Q: What surface of the target does this nanobody cover?

A: The target is a peptidase M10 metallopeptidase domain-containing protein from Bacillales. The starting binder covers a patch of strands, the neighbouring loops and helix, and part of the N-terminal stretch. All structures and outcomes here are computed predictions that no measurement has verified.

Q: Here is the target: MLRKRAKFATGLFTVVASLSFLTTSAFADHLGGKWDVYNVIYEDINLTSKYSRVLWSAADEWNAISEINLSPADDETGYIAVKHQPKTEDYNLGRTGLYGLGMPYDEMGRLNRGPYASADLIIVRYTCDPLDTTDTIKTITHEFGHTLGLAHTSDTSIDSIMDKSDVFKVRIEGPTRYDRNELRALYD

And the starting binder, our initial working design: DVQLVESGGGLVQAGGSLRLSCAASGFTGYPLLMYWGRQAPGKGREWVSGIRYFTGNTAYASSVKGRFTISRDNAKNTLYLQMNNLKPEDTALYYCARLVLDVSNQLEEYWGQGTQVTVSS

Computed backbone of the complex, before any changes:
């Protein structure tokens, strides 16, 4: 029945990664895999207005580094599906303290395996609805970091938008220099 | 406690069809990804097809695309693989797997023991 178990962490709260499919980089806080296109298109799939209005701002925080570009889908299907879950599932996700999930997949649908072909970005309304605009943007920016291939930052003494539990620190306004270096290392 | 039990394997002639089932029980978390893999004798594991819980999106290995269809019945907590136009190279032990977000928001991966599919030429 049960053959194998492994534990690792992703998202705003710990998400356990399988050693078979969710590998850390030998050199950095990476999920495993990357996009092999420069322009990664995301799609707003029926987000409520609170999140729809800030989606572009949250994604664009990563575009300052120039190694990859997140852009909204216009008249095309995006690679990154950005959505809520139905109310009951959203509540069940949120009551455990989860704010969001960023999950990249290869063409075969394997999580955290490259080259990435698609991703899911889930925004949990139960936990995110009370957030102010700044923390809402930080949350979505954090989940976009996962869809680009970044894991949680392992060193909790470093300011990082990819910090597991402290992304809401006042001095973290978006991707830090550390975050930009990690993304650059992944995409060089 | 937690169980994944595959069924529906067997011996079939090339060109034939089989439907595999994977019944899950004892899980308390969300199955973020549910998938089928296979392993032929003397070969490594091969990912076959997966379905994402939150979006329902499906994906297939190129070797099975167009012939195999993954589906699920959430009420029965069961994953399916409809296999059509079977070929001798599809002969393998087929297993289902889940990537589960548990109640502590930890991601854990589980596999079943598998069901044998043998396609005669």
């Amino acid at each position: 029945m049960l053959r194998k178990r492994a534990k690792f962490a992703t998202g705003l709260f710990t998400v356990v990664a399988s050693l078979s499919f969710l590998t850390t980089s030998a050199f950095a806080d990476h999920l495993g895999g990357k996009w092999d296109v420069y322009n990664v298109i995301y799609e707003d799939i029926n987000l409520t207005s609170k999140y729809s209005r800030v989606l572009w701002s949250a994604a664009d925080e990563w575009n300052a580094i120039s190694e990859i570009n997140l852009s909204p889908a216009d008249d095309e299907t995006g690679y990154i599906a950005v959505k809520h879950q139905p109310k009951t599932e959203d509540y069940n996700l949120g009551r455990t303290g989860l704010y969001g999930l960023g999950m990249p997949y290869d063409e075969m649908g394997r999580l955290n395996r490259g080259p990435y072909a698609s991703a899911d970005l889930i925004i949990v309304r139960y936990t995110c609805d009370p957030l102010d605009t700044t923390d809402t943007i930080k949350t979505i920016t954090h989940e976009f970091g996962h869809t680009l291939g970044l894991a949680h930052t392992s060193d909790t003494s470093i300011d990082s938008i990819m910090d597991k539990s402290d992304v809401f620190k006042v001095r973290i306004e978006g991707p830090t220099r550390y975050d930009r270096n990690e993304l650059r290392a992944l995409y060089d | 406690d937690v169980q994944l039990v595959e069924s529906g394997g067997g011996l079939v002639q090339a060109g034939g069809s089989l439907r595999l089932s994977c019944a899950a029980s004892g899980f308390t978390g969300y199955p973020l990804l549910m998938y089928w893999g296979r392993q032929a004798p003397g070969k490594g594991r091969e990912w076959v097809s997966g379905i994402r819980y939150f979006t329902g999106n499906t994906a297939y290995a190129s070797s099975v695309k167009g012939r195999f269809t993954i589906s699920r019945d959430n009420a029965k907590n069961t994953l399916y693989l409809q296999m059509n136009n079977l070929k001798p190279e599809d002969t393998a032990l087929y297993y289902c797997a889940r990537l589960v977000l548990d109640v502590s928001n930890q991601l854990e991966e589980y596999w079943g023991q598998g069901t044998q599919v043998t396609v005669s030429s």

Take R52G with N105H: good idea or bad idea for binding?

A: Bad idea; predicted binding drops. The binder's Arg52 rests against target Tyr105, hydrogen-bonds to Ser118 and forms a salt bridge with Asp120. Binder Asn105 hydrogen-bonds to target Thr96. The variant has no reliable pose, and either mutation could be responsible.

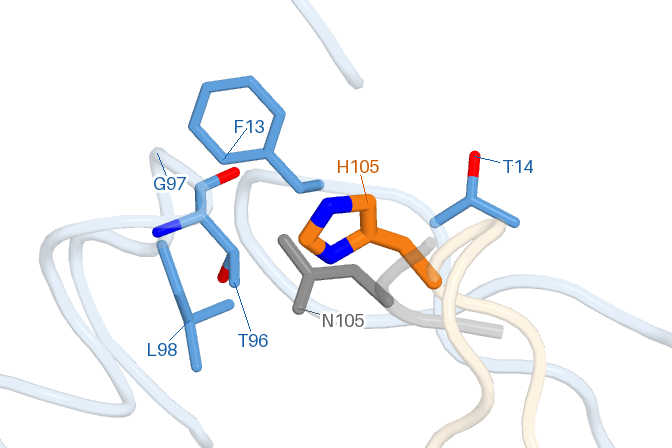
N105H is overlaid on the earlier pose near target Thr96 and Leu98, with the old side chain gray, the new one orange and target residues blue. Only one of the repeated predictions is pictured each time, with dashes for its possible hydrogen bonds; the description keeps to bonds found in a majority of the models.

Q: Tell me plainly whether R52S with Y110D helps or harms.

A: It harms predicted binding. Serine lacks the reach and charge of binder Arg52, while aspartate replaces a tyrosine that touches and hydrogen-bonds to target Arg5. The new contacts are uncertain, and the two effects cannot be separated.

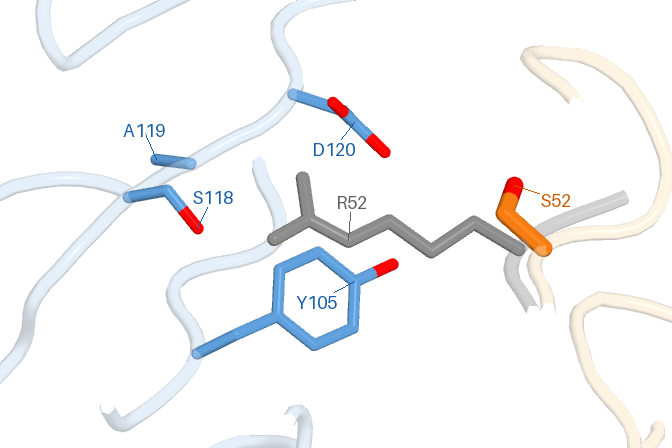
R52S is overlaid on the earlier pose near target Tyr105, Ser118 and Asp120.

Q: How does R52L alone compare with the working design?

A: It is expected to bind more weakly. Its placement is unclear, but leucine's side chain can neither hydrogen-bond to target Ser118 nor pair with Asp120. Hydrophobic bulk seems a poor substitute for arginine.

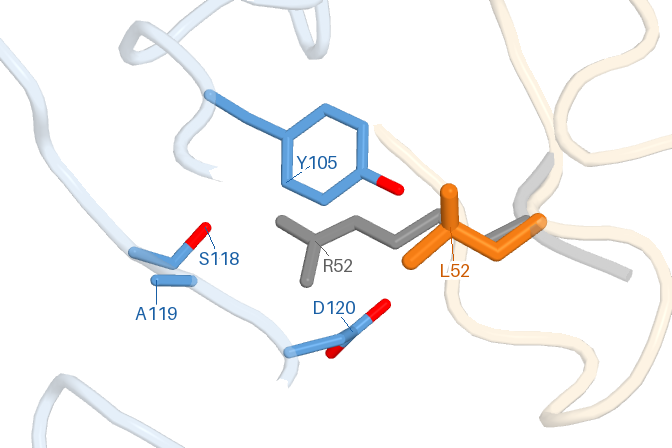
R52L is overlaid on the earlier pose beside target Tyr105 and Asp120.

Q: Is F54Y with N105G a good idea or a bad one?

A: A bad one; computed binding falls. Binder Phe54 nestles among target Gln85, Leu93, Leu101, Met103 and Ile122, a largely hydrophobic site that may not suit an added hydroxyl. Glycine also removes the side chain that bonds to target Thr96. Without a dependable pose, both explanations are tentative.

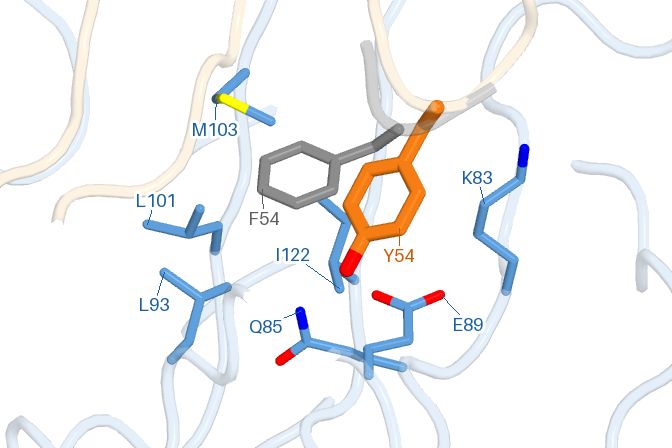
F54Y is shown among target Leu93, Leu101, Met103 and Ile122.

Q: Does L107I help or harm?

A: It helps predicted binding greatly and enters the working design. In CDR3, the binder's third recognition loop, Leu107 lies against target Ala17, whereas isoleucine only grazes Val15 and Ala17. That hardly explains the gain. However, the binder shifts and its framework Trp47 gains a hydrogen bond to the backbone of target Met108, so the benefit may be indirect.

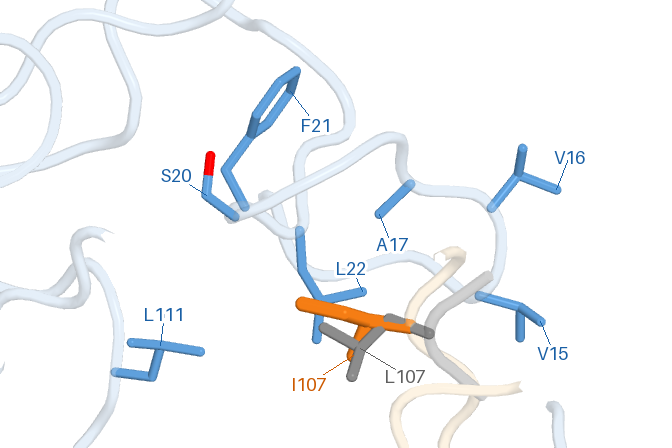
L107I is shown near target Val15 and Ala17.

Q: Describe how R52K binds compared with that design.

A: Far more weakly, by prediction. No trustworthy pose emerges, but lysine keeps the positive charge, so charge alone appears insufficient. Arginine's flat guanidinium group can probably lie against target Tyr105 while bonding to both Ser118 and Asp120.

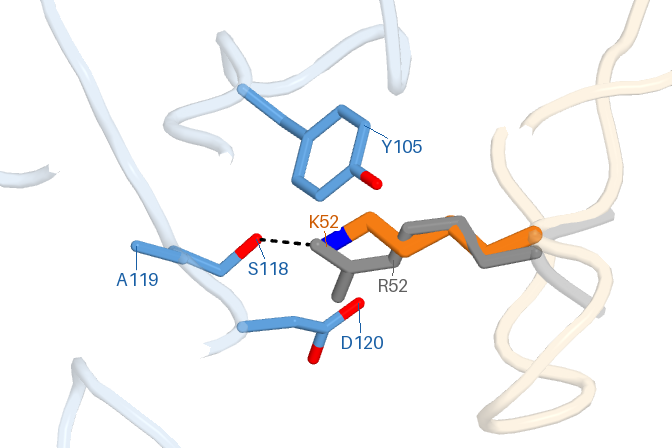
R52K is shown beside target Tyr105, Ser118 and Asp120.

Q: Y30V with Q106E: good idea or bad?

A: Good idea; predicted affinity rises, and both are kept. Binder Tyr30 touches target Glu89, Asn92 and Leu93, hydrogen-bonding to Asn92. Valine loses that bond but still meets Leu93. Binder Gln106 has no steady partner, whereas glutamate contacts target Arg3 and forms a salt bridge with Lys164. The new charge pair may drive the gain, though this step isolates neither mutation.

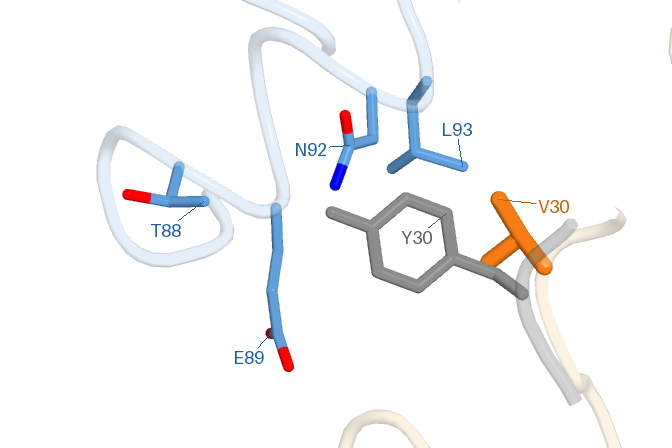
Y30V is shown near target Glu89, Asn92 and Leu93.

Q: Plainly, does N57R with V103E help or harm?

A: It helps modelled binding, and both join the working design. Binder Asn57 makes no lasting contact, but the longer arginine hydrogen-bonds to the backbone of target Tyr79. Binder Val103 merely brushes target Thr96, while glutamate forms a salt bridge with Arg95. Binder Thr55 also settles against target Asp120. Either mutation could contribute by putting a little-used position to work.

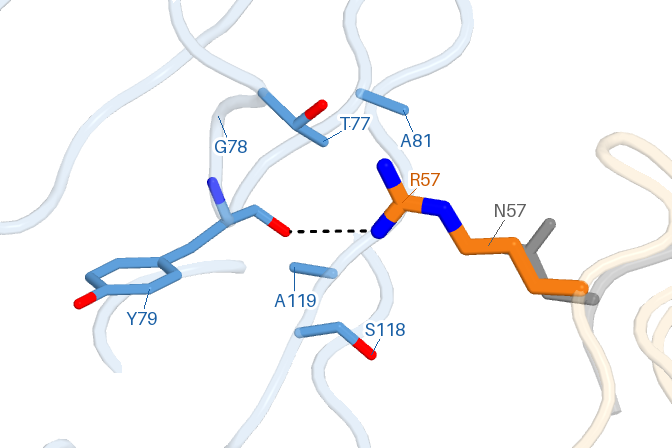
N57R is shown near target Gly78, Tyr79 and Ala81.

Q: How does A59K compare with the working design?

A: It is predicted to bind much more weakly. Binder Ala59 sits against target Met108. Lysine trades that for a salt bridge with target Glu107, and binder Arg57 gains another with target Glu43. But binder Trp47 loses target Gly109 and Arg110, and binder Val30 loses target Asn92. Close packing here may be worth more than the added charge pairs.

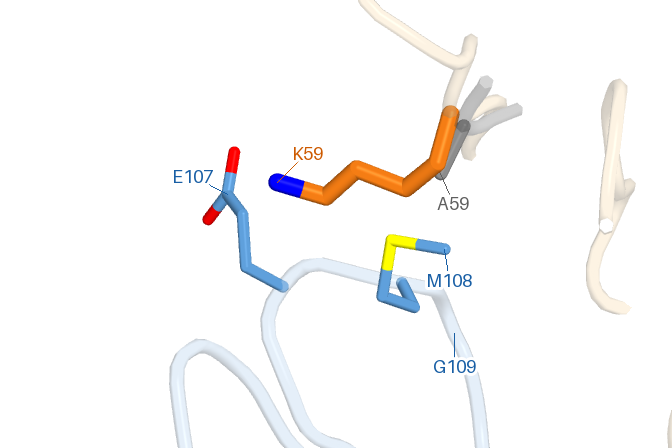
A59K is shown beside target Glu107, Met108 and Gly109.

Q: Is R52W with Y110W a good or bad idea?

A: Bad; expected binding drops sharply. Binder Tyr110 now only skims target Arg3 and Lys4, while binder Arg52 still holds its three partners. Losing arginine is the likelier cause, but with no reliable pose, a cost from Y110W remains possible.

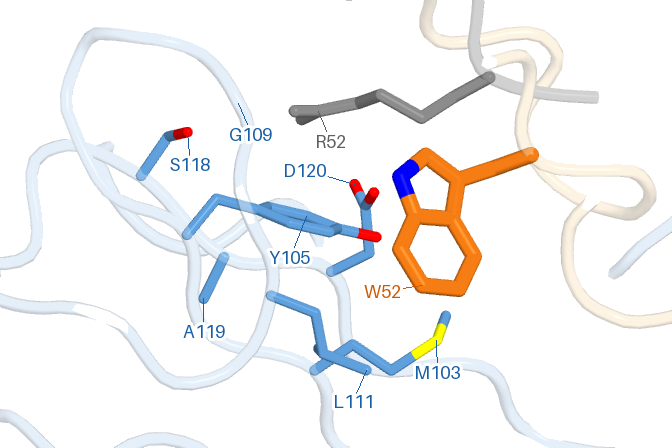
R52W is shown near target Tyr105, Ser118 and Asp120.

Q: Does Y53R with F54T help or harm?

A: Neither, really. Predicted binding holds about steady, and the working design stays as it is. Arginine replaces the tyrosine's hydrogen bond to target Glu89 with a salt bridge. Threonine loses the phenylalanine's contacts with target Leu93 and Leu101 but hydrogen-bonds to Asp120. The pose shifts, and binder Glu109 gains backbone hydrogen bonds with target Arg5 and Lys7. These polar gains may offset the lost packing.

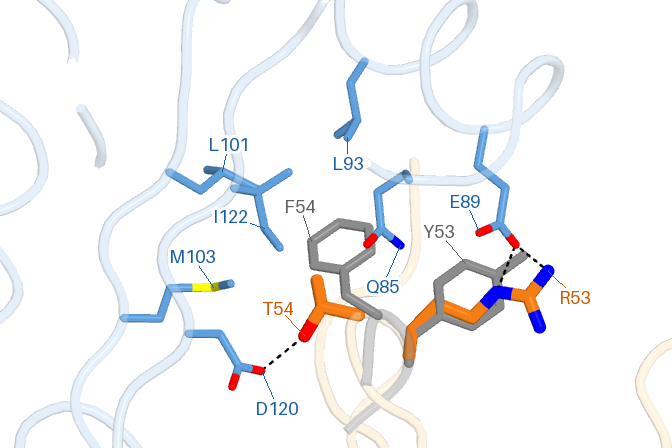
Y53R and F54T are shown with target Glu89, Leu93, Leu101 and Asp120.

Q: Describe how V30Y with A59L compares with the working design.

A: Its computed binding is far weaker. The restored tyrosine regains its hydrogen bond to target Asn92, but leucine only brushes the target loop around Met108, where alanine fits closely. Binder Trp47 again loses target Gly109 and Arg110, and binder Leu33 loses target Tyr105. The resemblance to A59K suggests that binder position 59 has little room, although V30Y may share the cost.

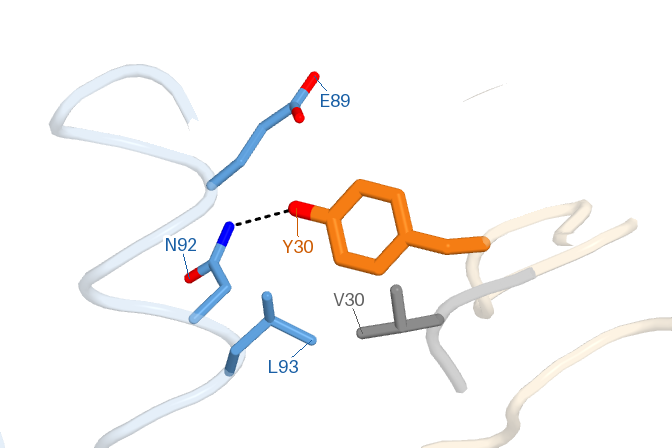
V30Y is shown beside target Glu89, Asn92 and Leu93.

Q: R52Y with F54M: good idea or bad?

A: Bad idea; predicted binding falls steeply. Tyrosine still meets target Tyr105 and bonds to the backbone of Gly109 and Leu111, but loses arginine's links to Ser118 and Asp120. Of the phenylalanine's target partners, methionine keeps only Leu93 and Leu101. The binder shifts, and its new contacts apparently fail to compensate.

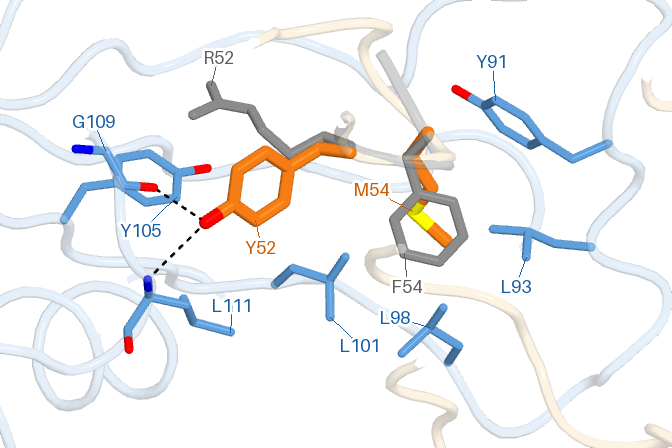
R52Y and F54M are shown near target Leu93, Leu101 and Tyr105, with the old binder overlaid on the new pose.

Q: Tell me whether F54T with E109D helps or harms.

A: It harms predicted binding greatly. Threonine again bonds to target Asp120, but loses Leu93, Leu101, Met103 and the backbone bond to Lys83. At binder position 109, either acid only grazes the target's N-terminal stretch. Since F54T is tolerated alongside Y53R, the accompanying mutation seems to matter: Y53R may compensate, E109D may hurt, or both.

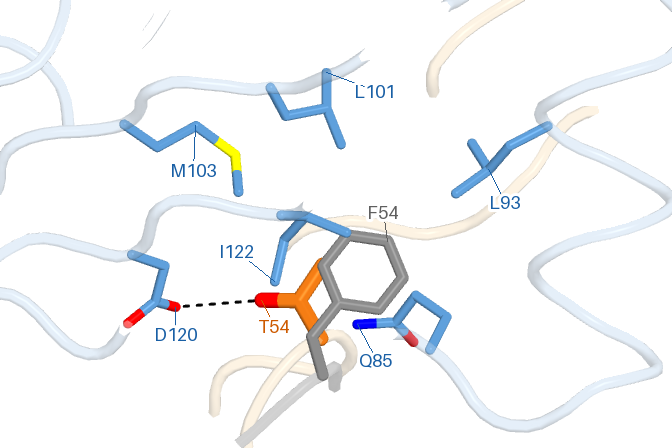
F54T is shown among target Gln85, Met103, Asp120 and Ile122.

Q: How does R52Y with L99W compare with the working design?

A: It is expected to bind far more weakly. The binder gives up Arg52, and its Leu99, which rests against target Leu111, becomes much bulkier. Lost polar bonds and crowding are both plausible, but the pose is too uncertain to tell.

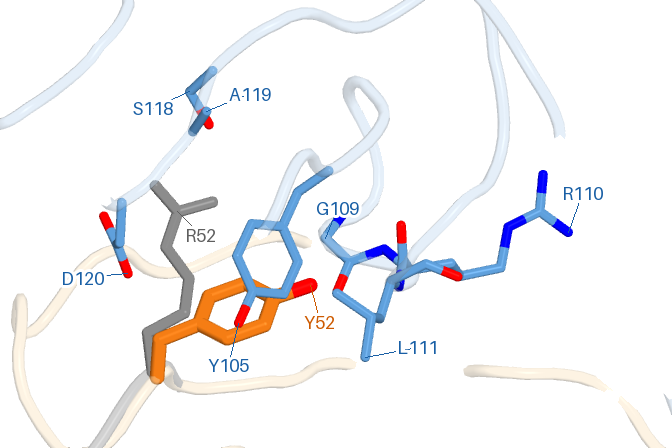
R52Y is overlaid on the earlier pose near target Tyr105, Leu111 and Asp120.

Q: Which design comes out best overall?

A: The one carrying Y30V, N57R, V103E, Q106E and L107I, which is predicted to bind far better than the start and has a confidently modelled interface.

Its sequence is: DVQLVESGGGLVQAGGSLRLSCAASGFTGVPLLMYWGRQAPGKGREWVSGIRYFTGRTAYASSVKGRFTISRDNAKNTLYLQMNNLKPEDTALYYCARLVLDESNEIEEYWGQGTQVTVSS

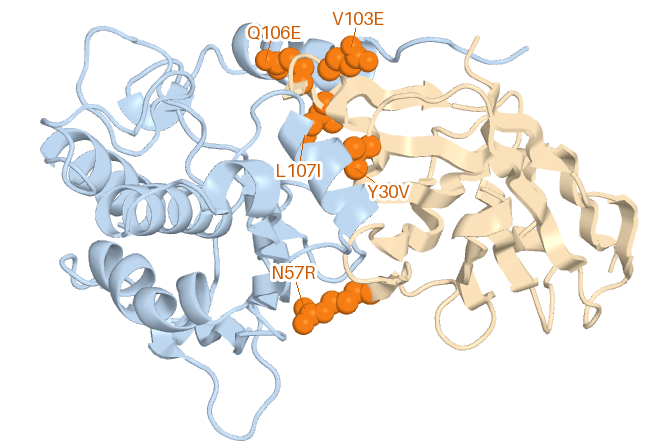
The whole final complex shows the target in pale blue, the binder in pale orange and side chains that differ from the start as orange spheres.

Q: What does this target want from a binder?

A: The predictions favor a CDR2 built around Arg52, which engages target Tyr105, Ser118 and Asp120, and Phe54, which fills the hydrophobic site, though Thr54 paired with Arg53 does about as well. They favor a small Ala59 in the binder, apparently letting its Trp47 lie against the target's Met108 loop.

In CDR3 they favor Ile107, with binder Asn105 retained against target Thr96. Binder Glu103 and Glu106 complement target Arg95 and Lys164, binder Arg57 reaches the target backbone, and binder Val30 meets target Leu93, although these four are supported only in pairs.

The predictions argue against replacing binder Arg52, even with lysine, enlarging Ala59, or gaining a salt bridge at the expense of close packing around target Met108.